The target was a TfoX/Sxy family protein from Alphaproteobacteria, possibly a single domain of it, and its site spanned both helices and loops. The binder was a helical minibinder of 89 residues.

Target sequence: MNRTDRPIAELKNMGPKTSVWLAEIGIHTERDLRQRGIIDAYIEVKARNPRIVNLMMLWALQGALMDINCLHLPDEIKAALKQDLINHT

Starting binder: PSRRLRRALERARRLIAKLERDIGEARSEEERARNEDRLGIARRVLRDAEEAMPRPPDEELVEFIDFMLVLAADEEDAAELEAEHEADQ

Co-folded model of the target and the binder:
């Protein structure tokens, strides 16, 4: 898989608002997101924006790295991410 | 469709209509381009939700629609969408 330094806003499922949320925690590019990891990124973004951030944000982050619309993220991947989230906290 | 899904679809259509007005009233090329990008996102959200195969459960569609609309909206519109989503919970 080729890695890129694309800004967050250019990734699938991402836009101006999620770019700002991720920038606030030091994630500006796809490389930054891969290095931090999406579980850590999700936890921090949710902590800062608890009213609207839900598991769809986690699906959006995973889909961004896979170049898949988050609505079509496979169920087995969602299940693995939920387990990773549980194990992390 | 469920009541929550009907309301989420209504929010999507309302945002689309508002963005269409904002484009017509834009004062600069930058403002117009920004709102055209937002409109494209909002329309794709509605299309993706309506055309998804296999059809996701209504609850997943609601979460997808509301989250993705917040990403497409400016700060004021996003706050209103967030409040409506919370009220439906």
């Amino acid at each position: 898989m080729n890695r890129t330094d694309r800004p967050i806003a250019e990734l699938k499922n991402m836009g101006p608002k999620t770019s700002v949320w991720l920038a606030e925690i030091g994630i500006h590019t796809e490389r930054d997101l891969r290095q931090r990891g999406i579980i850590d990124a999700y936890i921090e973004v949710k902590a800062r924006n608890p009213r609207i951030v839900n598991l769809m944000m986690l699906w959006a982050l995973q889909g961004a790295l896979m170049d898949i619309n988050c609505l079509h993220l496979p169920d087995e991947i969602k299940a693995a991410l939920k387990q990773d989230l549980i194990n992390h906290t | 469709p469920s009541r929550r899904l009907r309301r989420a679809l209504e929010r999507a259509r309302r945002l689309i209509a508002k963005l269409e007005r904002d484009i017509g009233e834009a004062r600069s090329e930058e403002e117009r381009a920004r709102n055209e990008d937002r409109l494209g996102i909002a329309r794709r959200v509605l299309r993706d939700a309506e055309e998804a195969m296999p059809r996701p459960p209504d609850e997943e569609l609601v979460e997808f629609i509301d989250f993705m609309l917040v990403l497409a909206a400016d700060e004021e519109d996003a706050a209103e969408l967030e409040a409506e989503h919370e009220a439906d919970q």

The target's helices contributed K17, T18, W21, M56, M57, W59 and K78 to the site, and its loops contributed R51 to N54 and N69 to H72. All structures and binding changes were computed for each variant, and none was measured.

Round 1 changed F to L at position 64, in the binder's third helix, where F64 had rested against target M56, C70 and L71. With this mutation, the predicted complex was far weaker than that of the starting design, which served as the first baseline. The variant could not be placed reliably, suggesting that leucine, although hydrophobic, was a poor substitute for the broad aromatic ring.

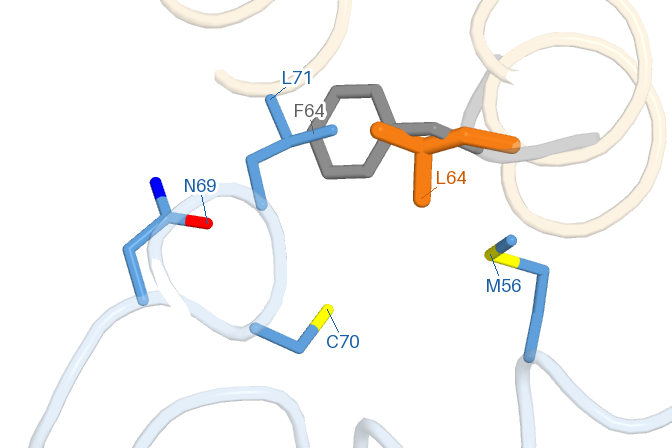
F to L at position 64 beside target M56, C70 and L71, with the old side chain gray, the new one orange and target residues blue. In every panel, a dashed line is a polar contact in that particular model; a bond that most other predictions lack is treated as absent in the text.

Round 2 changed F to K at position 67, on the same helix, where the ring had touched target W21, M56 and M57. Against the baseline, modelled binding was far worse. No dependable binding mode emerged, perhaps because a charged amine is costly to bury among nonpolar side chains.

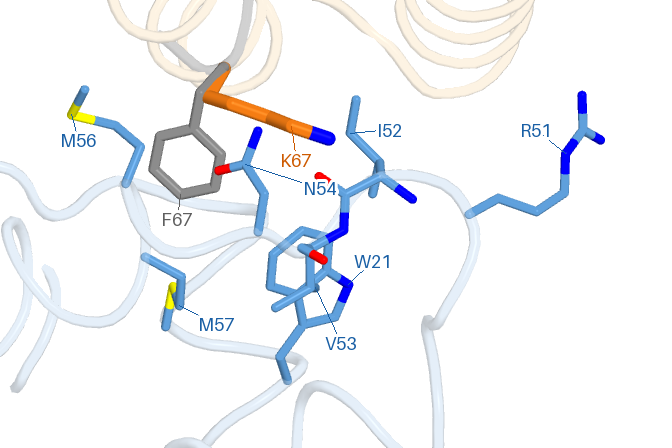
F to K at position 67, overlaid on the baseline pose, near target W21, M56 and M57.

Round 3 replaced the same ring, with F to R at position 67. Affinity was expected to fall sharply. The placement was again uncertain. Arginine can stack on tryptophan, but its charge probably suited this methionine-rich patch no better than that of lysine.

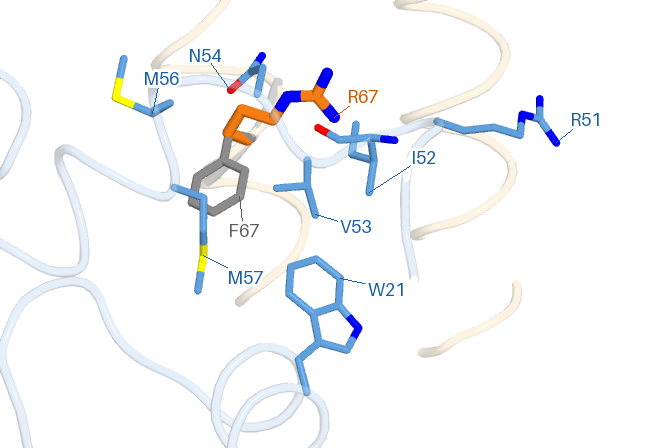
F to R at position 67, overlaid on the baseline pose, near target W21, M56 and M57.

Round 4 changed D to H at position 48, in the second helix, where D48 had hydrogen-bonded to target N69. The variant was predicted to associate much less readily than the baseline. Histidine only grazed target N69 and L71, and binder E86 lost its salt bridge to target R51. The short carboxylate may have helped to seat the binder in a way the bulkier ring could not.

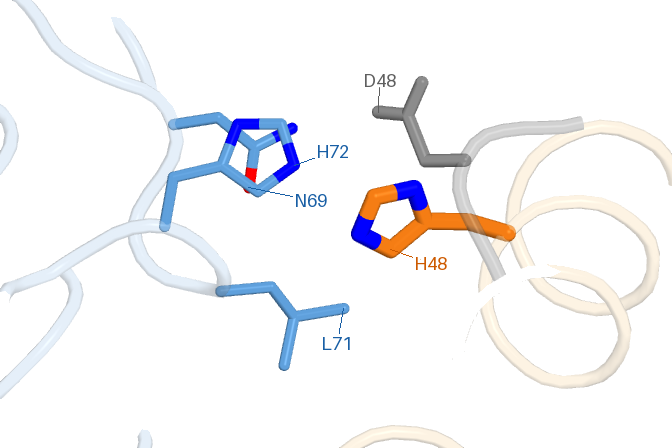
D to H at position 48, with target N69, L71 and H72.

Round 5 combined P to V at position 56 with D to F at position 66. The loop proline had leaned on target L71, whereas D66, in the third helix, had no steady partner. The pair made the binder far more potent in prediction, and this variant became the baseline. V56 only brushed target L71, but F66 settled against target I52. Binder R55 gained hydrogen bonds to target H72 and the backbone of target L71, and the backbone of binder E63 bonded to target N54. Covering isoleucine with a nonpolar ring and freeing the loop from proline could each have helped, but their effects were not separated.

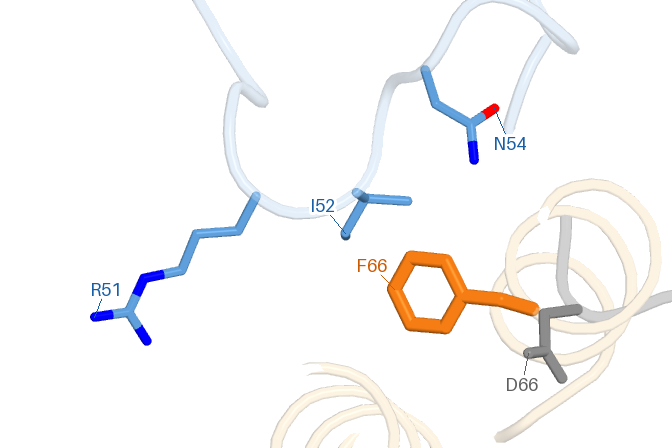
D to F at position 66, with target R51, I52 and N54.

Round 6 paired E to F at position 63 with E to Y at position 82. E63 had hydrogen-bonded to target N54 through both backbone and side chain, and E82, in the fourth helix, had touched target I52. When both were introduced, the computed complex was far weaker. F63 lay against target N54 without those bonds, Y82 contacted and hydrogen-bonded to target R51, and binder E60 gained a bond to target W59. The lost polar pairing or the added bulk at either position may have outweighed these gains.

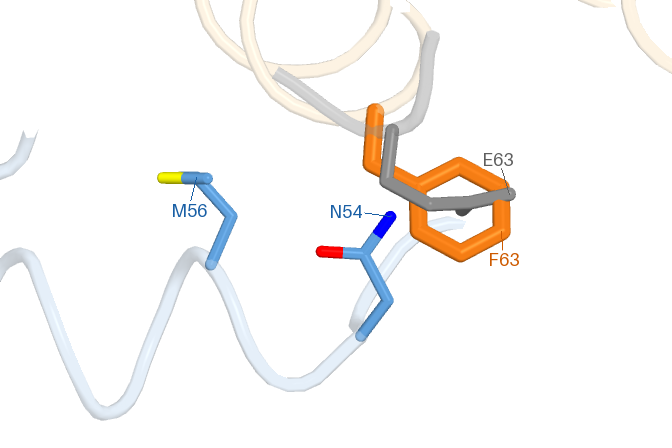
E to F at position 63, with target N54 and M56.

Round 7 introduced M to L at position 68 and A to W at position 73. M68 had skimmed target N13 and C70, and the backbone of loop residue A73 had bonded to target K17. Predicted binding deteriorated greatly. W73 kept the backbone bond, but L68 had no steady contact, binder E63 lost its backbone bond to target N54, and binder F67 left target I52. Either mutation might have shifted the third helix.

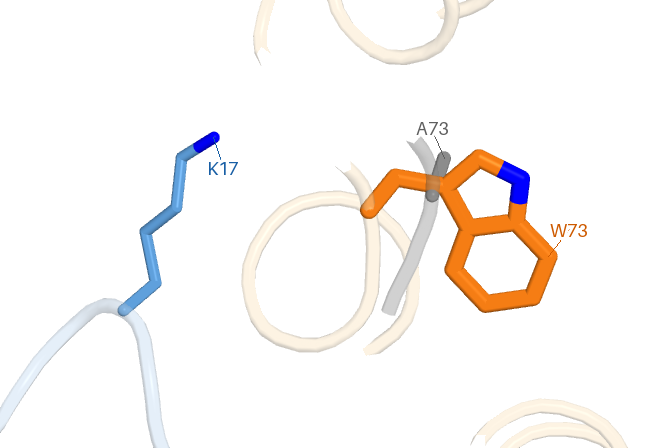
A to W at position 73, with target K17.

Round 8 changed F to Y at position 66 and F to M at position 67. F66 had covered target I52, and F67 had spanned target W21, I52, V53, M56 and M57. Relative to the baseline, modelled binding was worse. Y66 hardly reached I52, and M67 lost W21 and V53, although binder A52 and E63 gained packing against target L71 and N54, respectively. Thinner coverage of the hydrophobic patch was a likely cause, with neither mutation isolated.

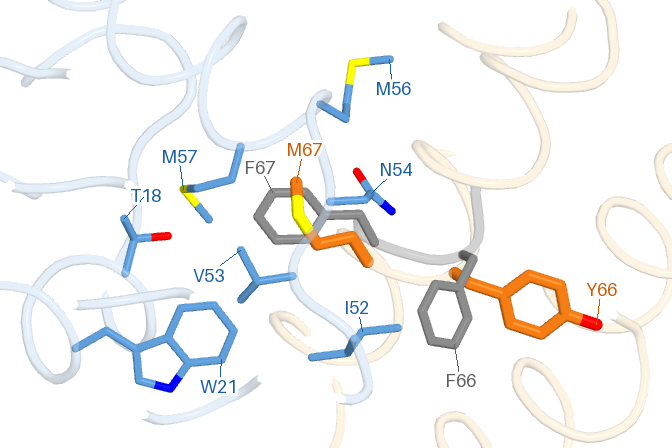
F to Y at position 66 and F to M at position 67, with target W21, I52, V53, M56 and M57.

Round 9 changed E to R at position 60, where the third helix had formed a salt bridge with target K78. Affinity was expected to drop steeply. R60 put a positive charge beside that lysine, and the hydrogen bonds from binder R55 and the E63 backbone disappeared. Repulsion probably unsettled the neighbouring interface as well.

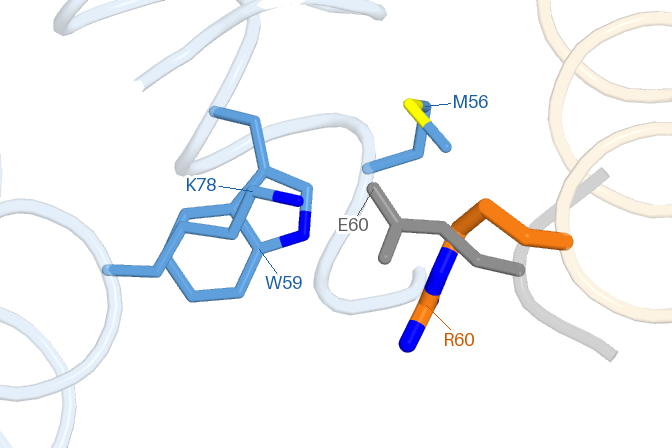
E to R at position 60, with target M56, W59 and K78.

Round 10 combined F to S at position 64 with L to M at position 71. F64 had contacted target M56, C70 and L71, while the binder's own L71 had lain against target K17, T18 and W21. This variant was predicted to associate far less readily. M71 preserved the leucine's contacts, whereas S64 reached only target M56. This pointed to the missing ring, although the methionine could have contributed.

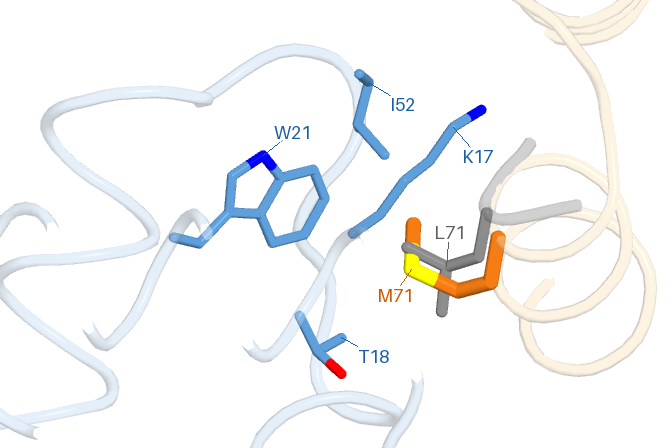
L to M at position 71, with target K17, T18 and W21.

Round 11 changed R to G at position 43 and A to E at position 79, in the second and fourth helices, where neither residue had steadily touched the target. The mutations left predicted potency about the same and were not carried forward. The new residues also lacked steady contacts, which probably explained the tolerance.

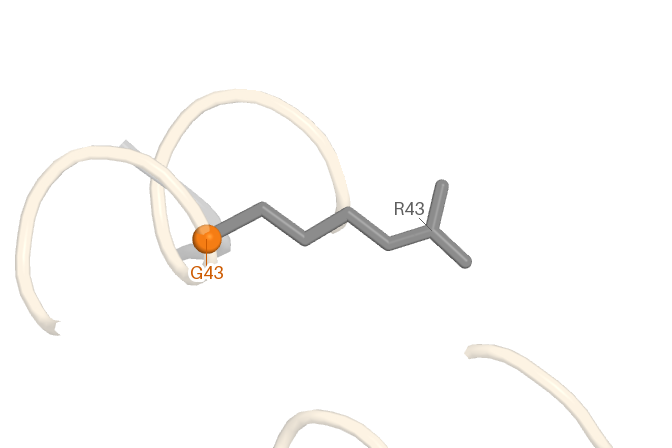
R to G at position 43, with no target residue near enough to be drawn.

Round 12 changed E to V at position 82, where glutamate had rested on target I52. Computed binding improved, and the variant became the baseline. V82 lay against target R51 instead. A compact nonpolar side chain may have fitted the aliphatic stem of that arginine while avoiding the cost of a carboxylate beside isoleucine.

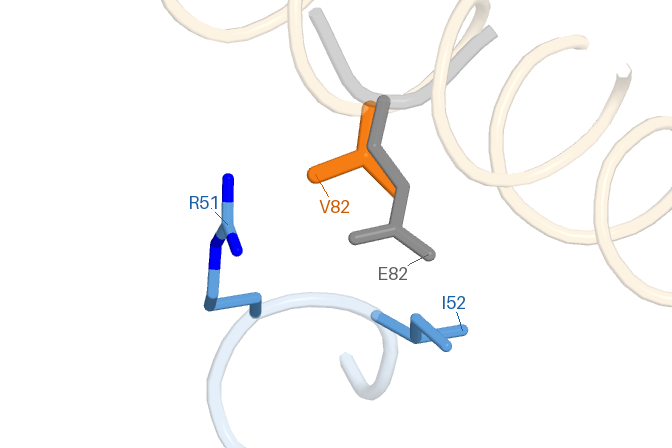
E to V at position 82, with target R51 and I52.

Round 13 changed E to Y at position 86, farther along the fourth helix, where E86 had formed a salt bridge with target R51. With tyrosine introduced, the predicted complex was about as tight, and the baseline stood. Y86 lay along that arginine and hydrogen-bonded to its backbone, plausibly making up for the lost charge pair.

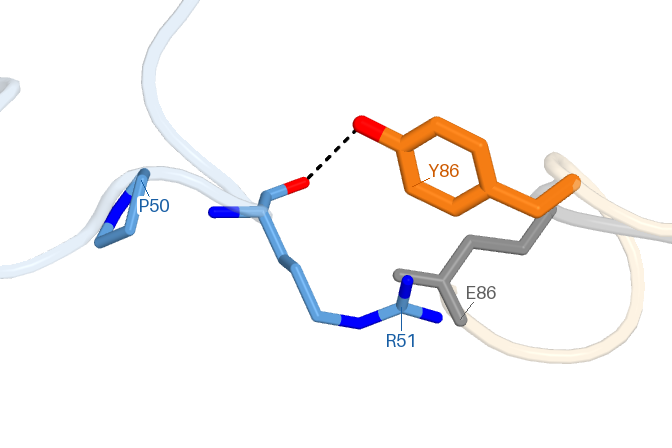
E to Y at position 86, with target P50 and R51.

Round 14 paired F to M at position 64 with A to Y at position 78. F64 had bridged target M56, C70 and L71, and A78 had made no steady contact. Compared with the baseline, modelled binding was far worse. M64 missed target C70, binder R55 lost its hydrogen bonds, and binder F67 lost target I52, which Y78 now touched. Binder D48 gained contact with target L71. Removing the ring at position 64, or crowding around the target isoleucine, could have been responsible.

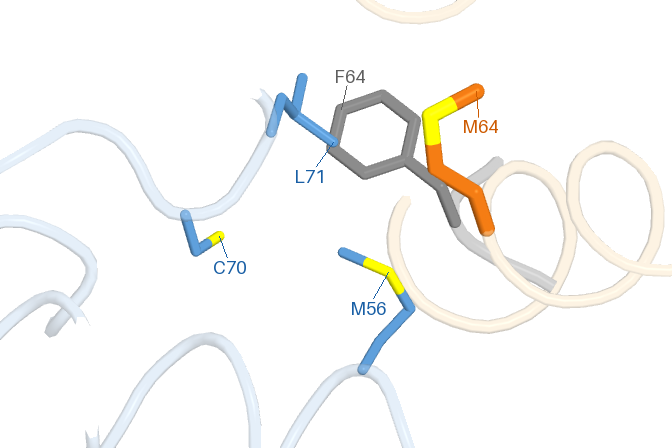
F to M at position 64, with target M56, C70 and L71.

Round 15 replaced the same ring with F to Y at position 64, alongside A to M at position 73, whose backbone had bonded to target K17. Affinity was expected to stay roughly level, and neither mutation was kept. Y64 retained target M56, C70 and L71, and M73 retained the backbone bond, though binder F67 lost target V53. Set against leucine, serine and methionine, tyrosine supported the inference that position 64 needed an aromatic ring.

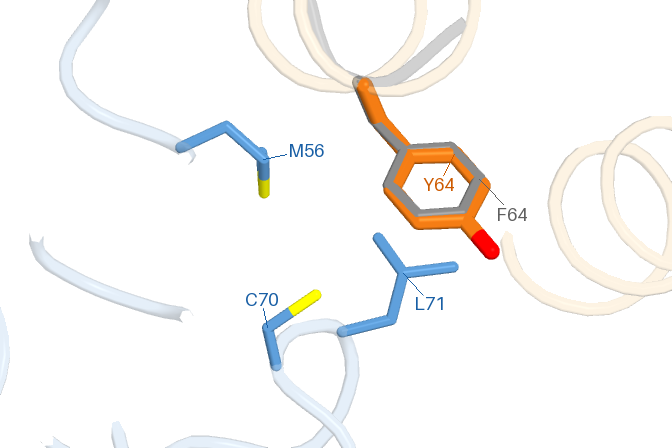
F to Y at position 64, with target M56, C70 and L71.

Round 16 introduced E to D at position 63 and L to A at position 71. E63 had hydrogen-bonded to target N54, and binder L71 had covered target K17, T18 and W21. The variant was predicted to associate about as readily as the baseline, which was retained. D63 lay against target N54 and kept the backbone bond, while A71 formed a backbone-to-backbone bond with target K17. Binder D48 bonded to target N69, and binder L61 met target L71. These gains may have offset the lost leucine packing.

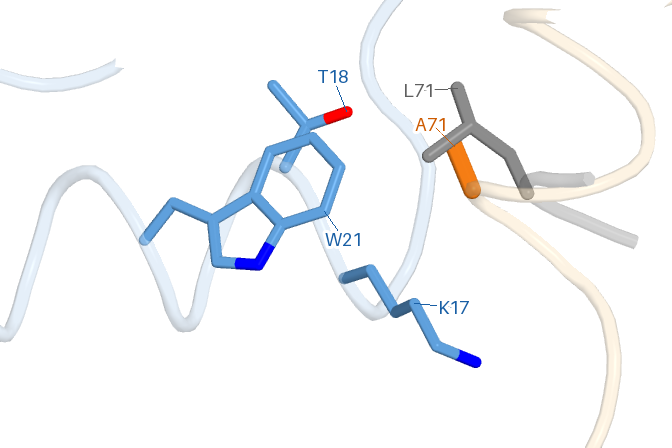
L to A at position 71, with target K17, T18 and W21.

Round 17 changed E to K at position 63, reversing the charge of the side chain that had bonded to target N54. The mutation made the binder neither clearly more nor less potent in prediction, and was not adopted. K63 rested against N54 with its backbone bond intact, and binder E60 gained a bond to target W59. That backbone bond, kept with aspartate and lysine but absent with phenylalanine, seemed to matter more than charge.

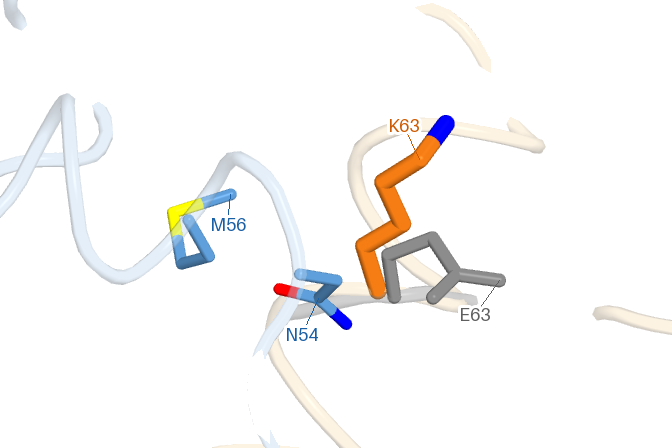
E to K at position 63, with target N54 and M56.

The best design overall came from round 12 and carried P to V at position 56, D to F at position 66 and E to V at position 82. Its predicted binding was far better than that of the start, and its interface was modelled with confidence.

Final binder: PSRRLRRALERARRLIAKLERDIGEARSEEERARNEDRLGIARRVLRDAEEAMPRVPDEELVEFIFFMLVLAADEEDAAELVAEHEADQ

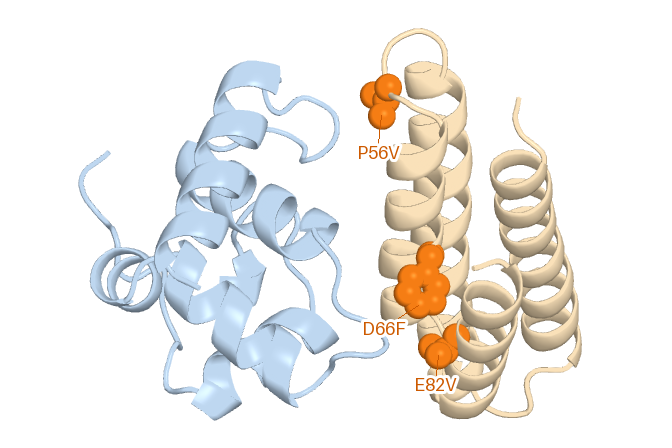
The whole final complex, with the target pale blue, the binder pale orange and side chains that differ from the start shown as orange spheres.

Taken together, the predictions favored a binder whose third helix laid aromatic rings on the target's hydrophobic surface: F or Y at position 64 against target M56, C70 and L71, and F at position 67 across target W21, I52, V53, M56 and M57. Binder F66, introduced together with V56, joined V70 in covering target I52. Around this core they favored an acidic residue at position 60 facing target K78, and a small nonpolar residue at position 82 with E or Y at position 86 beside target R51. Hydrogen bonds ran from binder R55 to target L71 and H72, from the backbone at position 63 to target N54, and from the backbone at positions 70 and 73 to target K17. The changes to avoid, by these predictions, were a nonaromatic residue at position 64, a positive charge at position 60 or 67 and, at least in the starting design, histidine at position 48.